# Reshaping a nanobody against a Microbacterium protein

The target is a carboxymuconolactone decarboxylase-like domain-containing protein from Microbacterium: MDAPELLRRYCINDPRLAEHHDLSPTMQLDWRTTTLMRIAALIAVSAPEASMRTAVDDAIVAGVSSDEIIAVLDDLVRIVGLPRAVAEAPRIALALGYADDLGIGEGD

The binder is a 125-residue nanobody that starts as: QVQLVESGGGSVQAGGSLRLSCAASGRTSSIIGLAWFRQAPGKERENVAVIVVRSGSTYYAESVKGRFTISRDNAKNTVYLQMNSLKPEDTAVYYCAAIVLERDSSGKLETYHYWGQGTQVTVSS

Modelled complex:
């Protein structure tokens, strides 16, 4: 299936959206890009801590650095607002393993 | 300190199958991912398949997608690579890798790889 047809299906809420569909190779995002996109989405919806932890693990294994994940949080301020970004920061720190360093939650 | 021991390599005709195993020992609690890499003569080492320990998420190189399957046995700290529909271009030394988070000399958490010694896979036409 090509990209314009997939977009058309979303625009009309086509019932076939619920079915498995194979995308052409040129439409597939690389793994690193996908993991960053998912972390950003989880921040935006205040997803459960366990979901954030697994998404961060996926990103790190995909080759994303801790610094880059922190940069995603910072870049999202213009979308989610500073209060949301501040509220999510401890969850990112826990997921990255920096909680003790910053005195958050599991530390001294 | 993580030690990795690969097994299951060998020779097979094109179209055949092999199953590689990698047993992890030592400080295995710090492992966040397990991977298979391969290196053909005269080529650079390439990532073939990865499994994320906590989520079970997998990634495959495009050249092996649909033919190779990575899996993990929680009880034995063992990762497997099932290789089906083997082709001569799959001939390489296959390496198991453990992906860990450890602190560097400055205390920053960084990603490090631990490697096995490799196992030869040869696919004849």
């Amino acid at each position: 299936m090509d990209a314009p047809e997939l977009l058309r299906r979303y625009c009309i809420n086509d019932p076939r959206l619920a079915e498995h569909h194979d995308l052409s190779p040129t439409m597939q995002l690389d793994w690193r890009t996908t993991t960053l996109m998912r972390i950003a989405a989880l921040i935006a919806v205040s997803a459960p801590e366990a979901s954030m932890r697994t998404a961060v693990d996926d990103a790190i294994v995909a080759g994303v650095s801790s610094d880059e994940i922190i940069a995603v949080l910072d870049d999202l301020v213009r979308i989610v607002g500073l209060p949301r970004a501040v509220a999510e920061a401890p969850r990112i720190a826990l997921a990255l393993g920096y909680a003790d360093d910053l005195g958050i939650g599991e530390g001294d | 300190q993580v030690q990795l021991v690969e097994s299951g390599g060998g020779s097979v005709q094109a179209g055949g199958s092999l199953r590689l195993s990698c047993a992890a020992s030592g400080r295995t609690s710090s492992i966040i991912g397990l991977a298979w890499f391969r290196q053909a003569p005269g080529k650079e080492r390439e990532n073939v398949a990865v499994i994320v320990v906590r989520s079970g998420s997998t990634y495959y190189a495009e050249s092996v997608k649909g033919r190779f399957t990575i899996s993990r046995d929680n009880a034995k700290n063992t990762v497997y690579l099932q290789m089906n529909s083997l082709k001569p271009e799959d001939t390489a030394v296959y390496y198991c890798a453990a992906i860990v988070l450890e602190r560097d000399s400055s205390g920053k958490l960084e990603t490090y790889h631990y490697w096995g010694q490799g196992t030869q896979v040869t696919v004849s036409s």

The site is mostly helical. The binder's CDR1 touches target I60 and V61, while CDR2 covers target W31 and a polar stretch of R53, T54, D57 and D58. CDR3 reaches target G97 and Y98 and forms salt bridges with target D67 and D101.

All structures and binding effects here are computed, not measured, and may be mistaken. Each variant is compared with the parent sequence, the best design up to that point. Swaps are always in the binder, and numbering runs sequentially along each chain, without an antibody scheme.

1. V50T puts a hydroxyl on a CDR2 side chain that rests against target W31. The modelled interaction is essentially unchanged, so the parent sequence stays. Threonine is shaped much like valine and keeps that contact, although binder V52 loses its own with the ring.

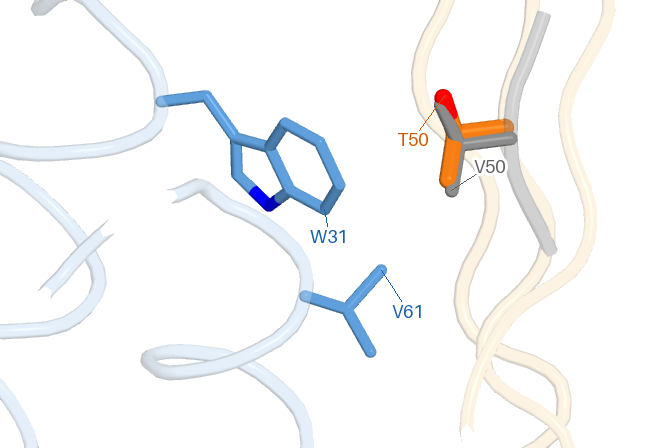
V50T near target W31 and V61, with the old side chain gray, the new one orange and target residues blue. Only one of the repeated predictions is pictured each time, with dashes for its possible hydrogen bonds; the text counts only contacts that most of the models share.

2. G33H+V50T+G107M combines that swap with changes to two glycines, which graze target V61 and D101 respectively. The modelled interface deteriorates sharply, and no reliable pose emerges. Since V50T alone is tolerated, suspicion falls on the bulk added at 33 or 107.

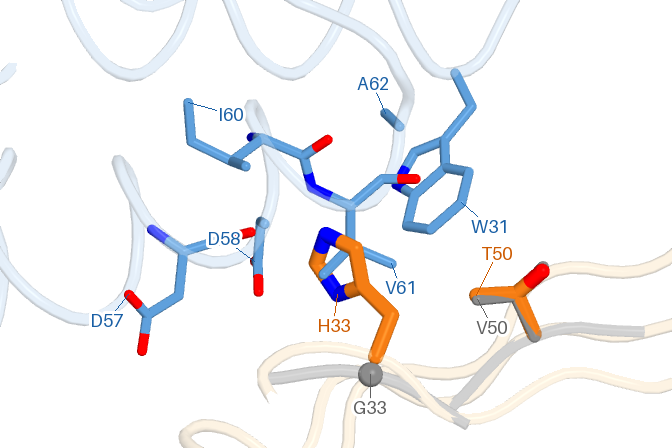
G33H and V50T, laid onto the earlier pose, near target W31, D57, D58, I60 and V61.

3. S30R+L34N+S105Y changes residues that have no steady contact with the target. Predicted binding stays about level, and the swaps are dropped. The new side chains find no lasting partners either, which probably explains the indifference.

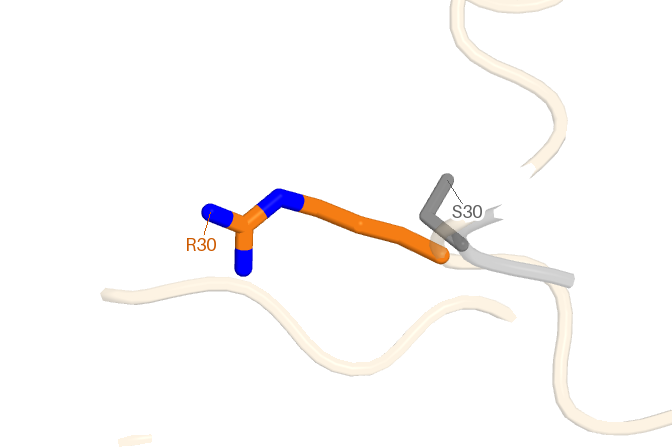
S30R, with no target residue close enough to draw.

4. G33S+Y59M+I99T replaces the tyrosine lying against target W31, along with two residues that brush target V61. The combination is expected to hurt and leaves the pose uncertain. Losing an aromatic partner for the tryptophan may matter, as may placing hydroxyls beside a valine.

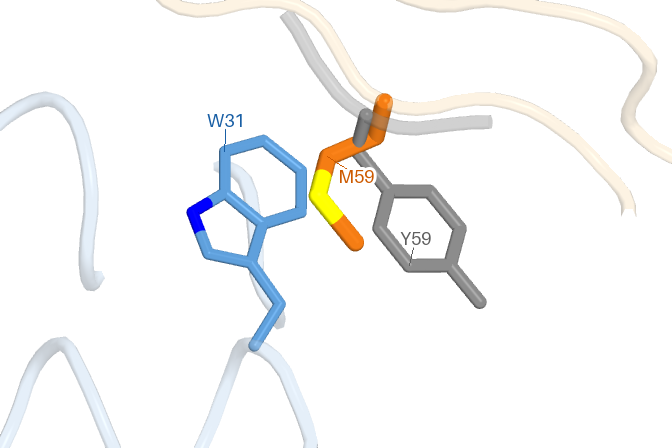
Y59M beside target W31.

5. S55I+Y59F removes two hydroxyls from CDR2. Binder S55 touches target T54 and hydrogen-bonds to D58, while binder Y59 meets target W31. The modelled interaction gets much weaker, with no dependable placement. Isoleucine cannot hydrogen-bond to the aspartate through its side chain, a plausible cost, though Y59F may contribute.

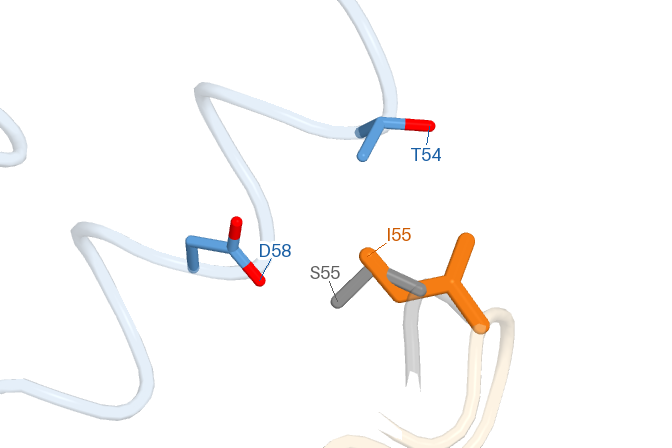
S55I near target T54 and D58.

6. Y59W enlarges the aromatic residue that lies against target W31. The modelled interface improves, and this becomes the parent sequence. Binder W59 keeps the same partner, and its broader ring system likely covers more of the target's tryptophan. As the only swap, it earns the credit.

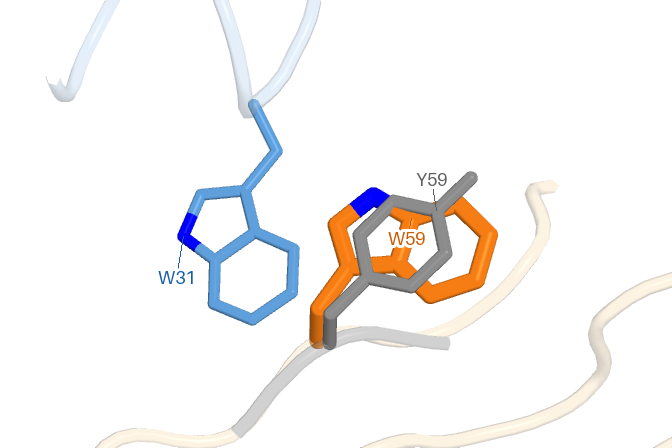
Y59W beside target W31.

7. G33A+W59Y+L109R adds a methyl near target V61, restores the tyrosine at target W31, and replaces a leucine that touches target G97 and Y98 and bonds to Y98 through its backbone. Together they are expected to hurt. Binder A33 now meets target V61, and binder R109 adds hydrogen bonds to target S66 and the L96 backbone. However, binder I32 and V52 lose some contacts, and giving up the tryptophan probably explains part of the decline.

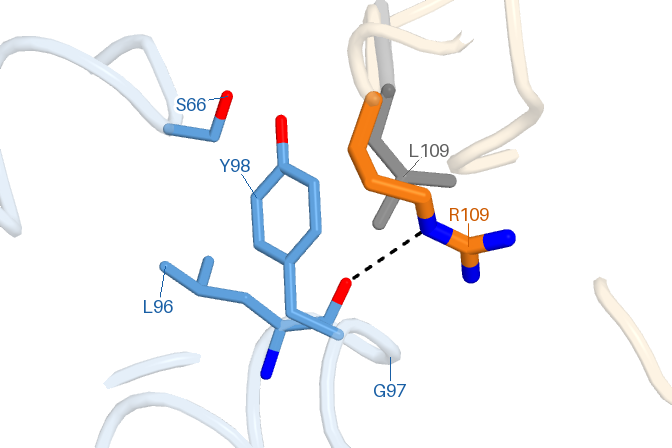
L109R among target S66, L96, G97 and Y98.

8. S57T+G107S+L109I changes a serine hydrogen-bonded to target D58, a glycine skimming target Y98, and the leucine against target G97 and Y98. The modelled interaction gets stronger, and all three swaps are carried forward. Binder T57 trades the hydrogen bond for contact with target W31. Binder I109 stays against target Y98 and adds a backbone hydrogen bond to S66, while binder L101 reaches target L96. Better nonpolar packing may be responsible, but no swap is isolated here.

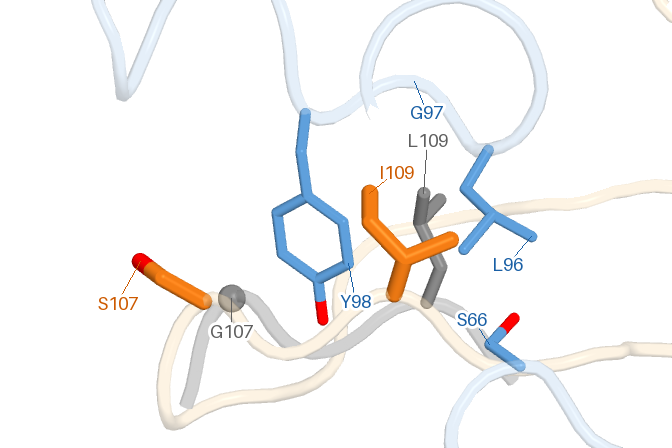
L109I and G107S, with target S66, L96, G97 and Y98.

9. S107G reverts a serine that only brushes target Y98 and D101. The modelled interface holds steady, and the parent sequence keeps its serine. Glycine still grazes target Y98. This suggests that the preceding gain comes from position 57, position 109 or both.

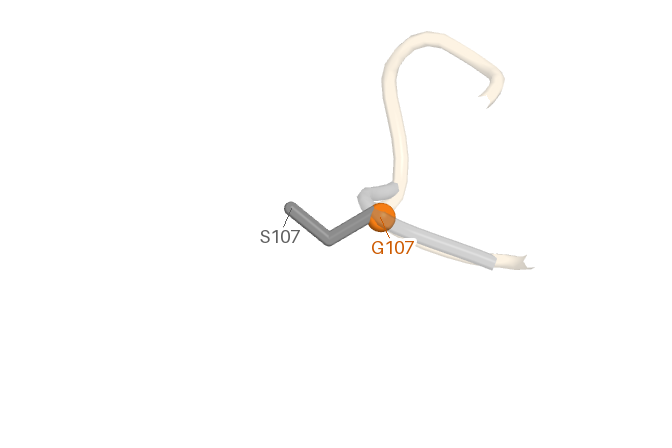
S107G, with no target residue near enough to show.

10. I109L+T111V alters the isoleucine that touches target Y98 and forms backbone hydrogen bonds with S66 and Y98, plus a threonine against target I60. The modelled interaction gets weaker. Binder L109 touches target G97 and Y98 but lacks those bonds, binder V111 hardly reaches target I60, and binder L101 leaves target L96. Binder T57 gains a hydrogen bond to target D58, apparently too little to offset a looser CDR3.

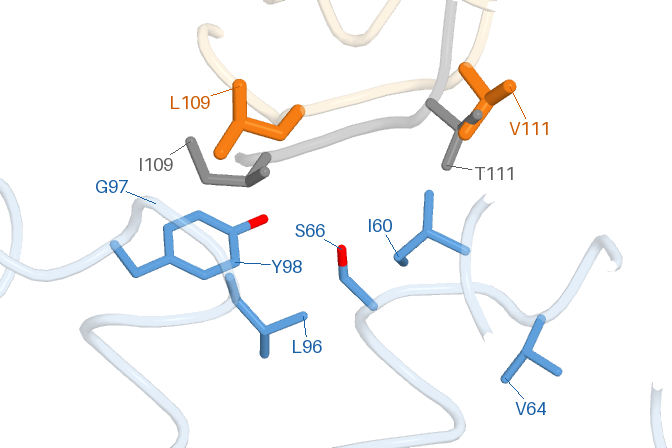
I109L and T111V, with target I60, S66, L96, G97 and Y98.

11. S55R+I109V replaces the serine bonded to target D58 and shortens the isoleucine at target Y98. This pair is expected to hurt badly, and no credible pose is found. Arginine might seem a natural partner for aspartate, but it could be too long for a spot that serine fills. The variant cannot separate the two swaps.

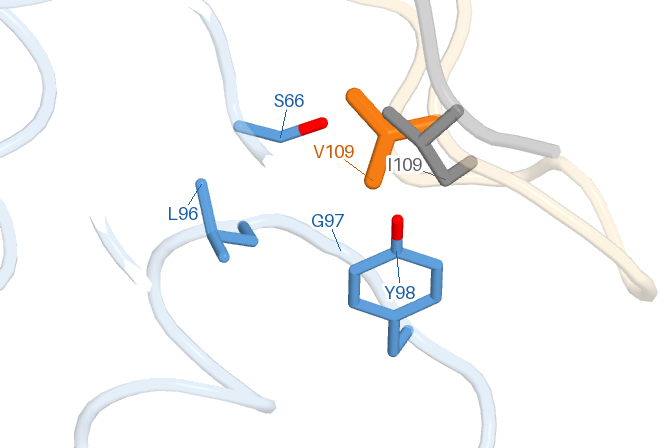
I109V near target S66, L96, G97 and Y98.

12. I99V+L101Y+I109N changes nonpolar CDR3 residues: binder 99 touches target V61, binder 101 touches target I60 and L96, and binder 109 touches target Y98. The modelled interface deteriorates. Binder V99 keeps its contact, but neither Y101 nor N109 holds a steady one, and binder R103 loses its hydrogen bond to the target G97 backbone. This patch seems to prefer aliphatic side chains to larger or more polar ones.

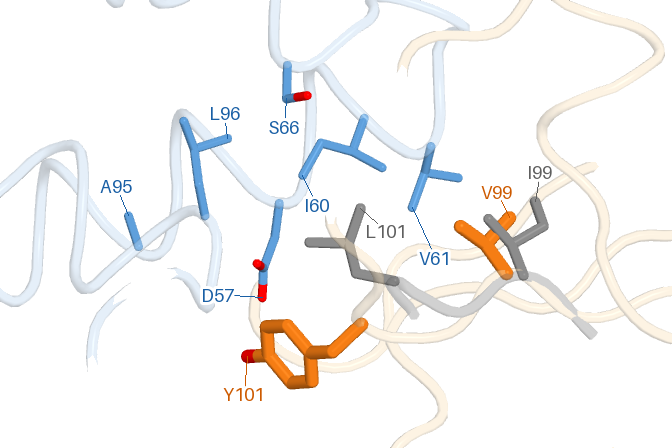
L101Y and I99V, with target I60, V61, A95 and L96.

13. T57N+I109R+T111V replaces the binder's contacts with target W31, Y98 and I60, respectively. The result is a weaker modelled interaction. Binder N57 hydrogen-bonds to target D58 but leaves W31, and binder V111 stays on target I60. Binder R109 shifts to target L96 and G97 without the backbone bonds, while binder L101 and R103 lose their contacts with those residues. A displaced CDR3 may outweigh the new polar contact.

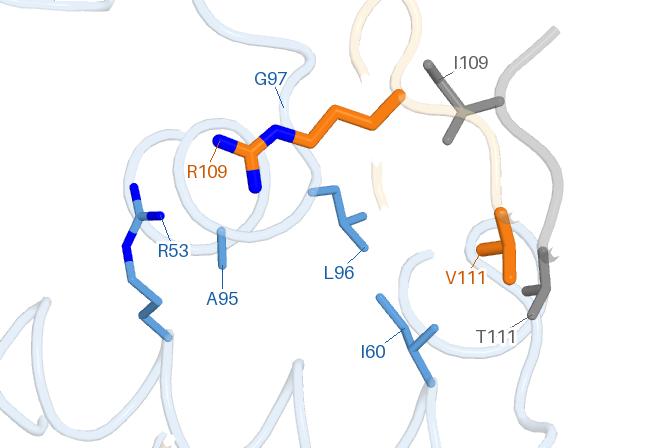
I109R and T111V near target I60, L96 and G97, with the old binder laid onto the new pose.

14. I32Y+W59V+S107V enlarges a residue nestled against target D57, I60 and V61, shrinks the one on target W31, and alters the peripheral serine near target Y98 and D101. The modelled interface deteriorates severely, and its pose cannot be trusted. Crowding at 32 and lost aromatic surface at 59 are both reasonable explanations.

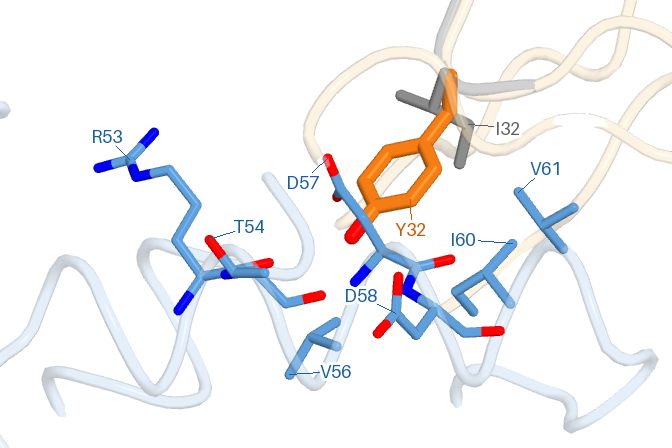
I32Y, laid onto the earlier pose, near target D57, I60 and V61.

15. S107Q lengthens the side chain that skims target Y98 and D101. It is expected to make little difference and is not kept. Glutamine touches the same residues just as lightly, consistent with a position at the rim of the interface.

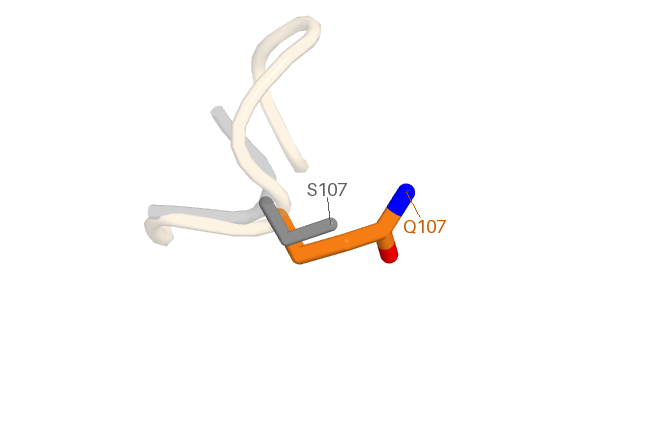
S107Q, with no target residue within drawing range.

16. I32L+I109V reshapes the isoleucine against target D57, I60 and V61 and trims the one at target Y98. The pair is expected to help and joins the parent sequence. Binder L32 now touches only target I60, and binder V109 keeps its packing and backbone bond with target Y98 but not the bond to S66. Binder V50 and T111 also shed contacts, so the contacts do not explain the gain. Valine at 109 is evidently workable, which points to S55R as the likelier problem in variant 11.

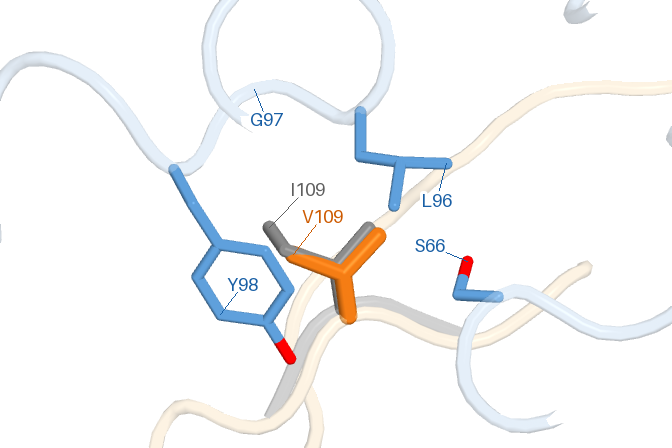
I109V with target S66, L96, G97 and Y98.

17. W59Y+V109L restores the starting residues at the positions facing target W31 and Y98. The modelled interaction gets far weaker, and no convincing pose remains. Both residues are tolerated in the starting design, so the size of the drop may reflect their combination with the swaps kept since.

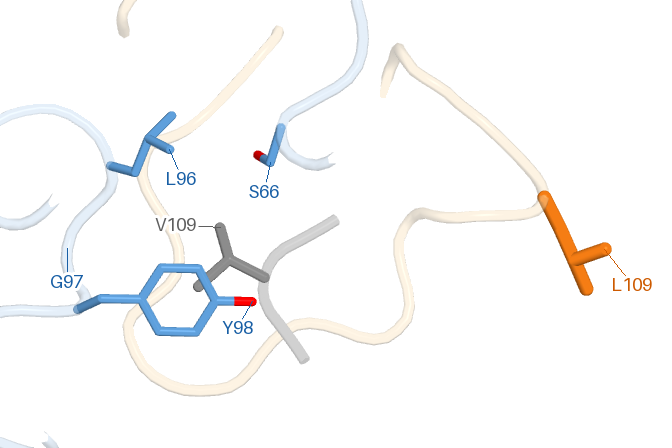
V109L, laid onto the earlier pose, near target S66, L96, G97 and Y98.

18. V50F puts an aromatic ring in place of the valine beside target W31. The modelled interface deteriorates. Binder F50 touches target W31, V61 and A62, but binder V52 loses W31. That loss also occurs with the neutral V50T, so the likelier cause is too much bulk in a valine-sized space.

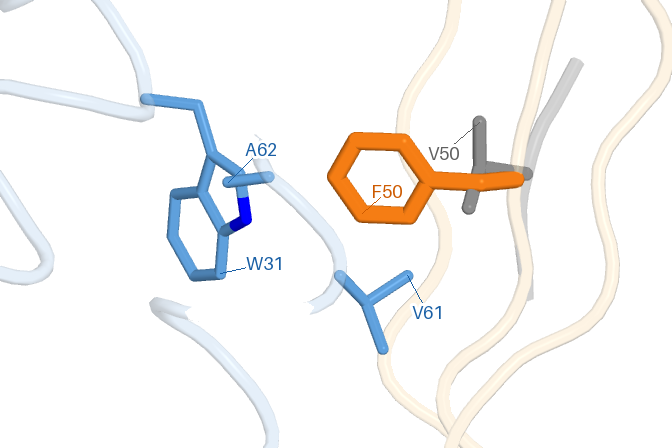
V50F among target W31, V61 and A62.

The best design is variant 16, which differs from the start by I32L+S57T+Y59W+G107S+L109V. Its interface is confidently modelled, and its predicted binding is far better than the starting design's.

Its sequence is: QVQLVESGGGSVQAGGSLRLSCAASGRTSSILGLAWFRQAPGKERENVAVIVVRSGTTWYAESVKGRFTISRDNAKNTVYLQMNSLKPEDTAVYYCAAIVLERDSSSKVETYHYWGQGTQVTVSS

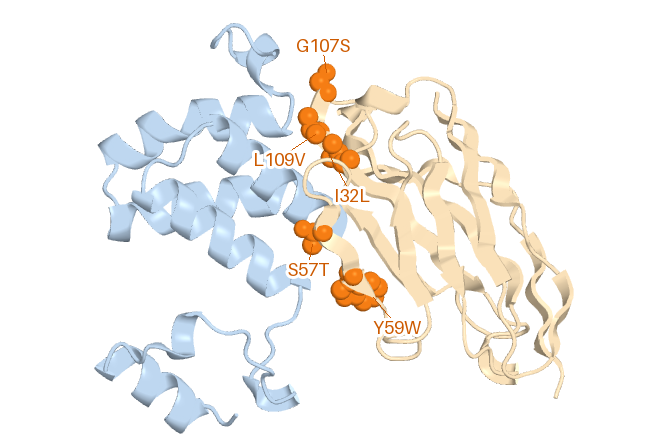
The final complex, with the target pale blue, the binder pale orange and side chains that differ from the start as orange spheres.

For this target, the predictions favor surrounding its W31 with a tryptophan at binder 59, the clearest single gain, and compact side chains at binder 50, 52 and 57. They also favor aliphatic residues on the neighboring nonpolar patch: binder L32 on target I60, binder I99 on target V61, and binder L101 on target I60 and L96. At binder 109, the better designs carry a beta-branched isoleucine or valine that lies against target Y98 and bonds to it through the backbone, although no variant tests this position alone.

The best model also retains a set of polar contacts. Binder S55 hydrogen-bonds to target D58, and binder R54, R103 and K108 form salt bridges with target D57, D101 and D67, respectively. These bridges are never swapped, so their value is untested, and binder R54 also sits close to the like charge of target R53.

The predictions argue against phenylalanine at binder 50. With less certainty, because these swaps come in groups, they disfavor bulky residues at 32, 33, 55 and 101, arginine or asparagine at 109, and giving up the tryptophan at 59. Changes at the rim, such as glycine or glutamine at binder 107, offer little either way.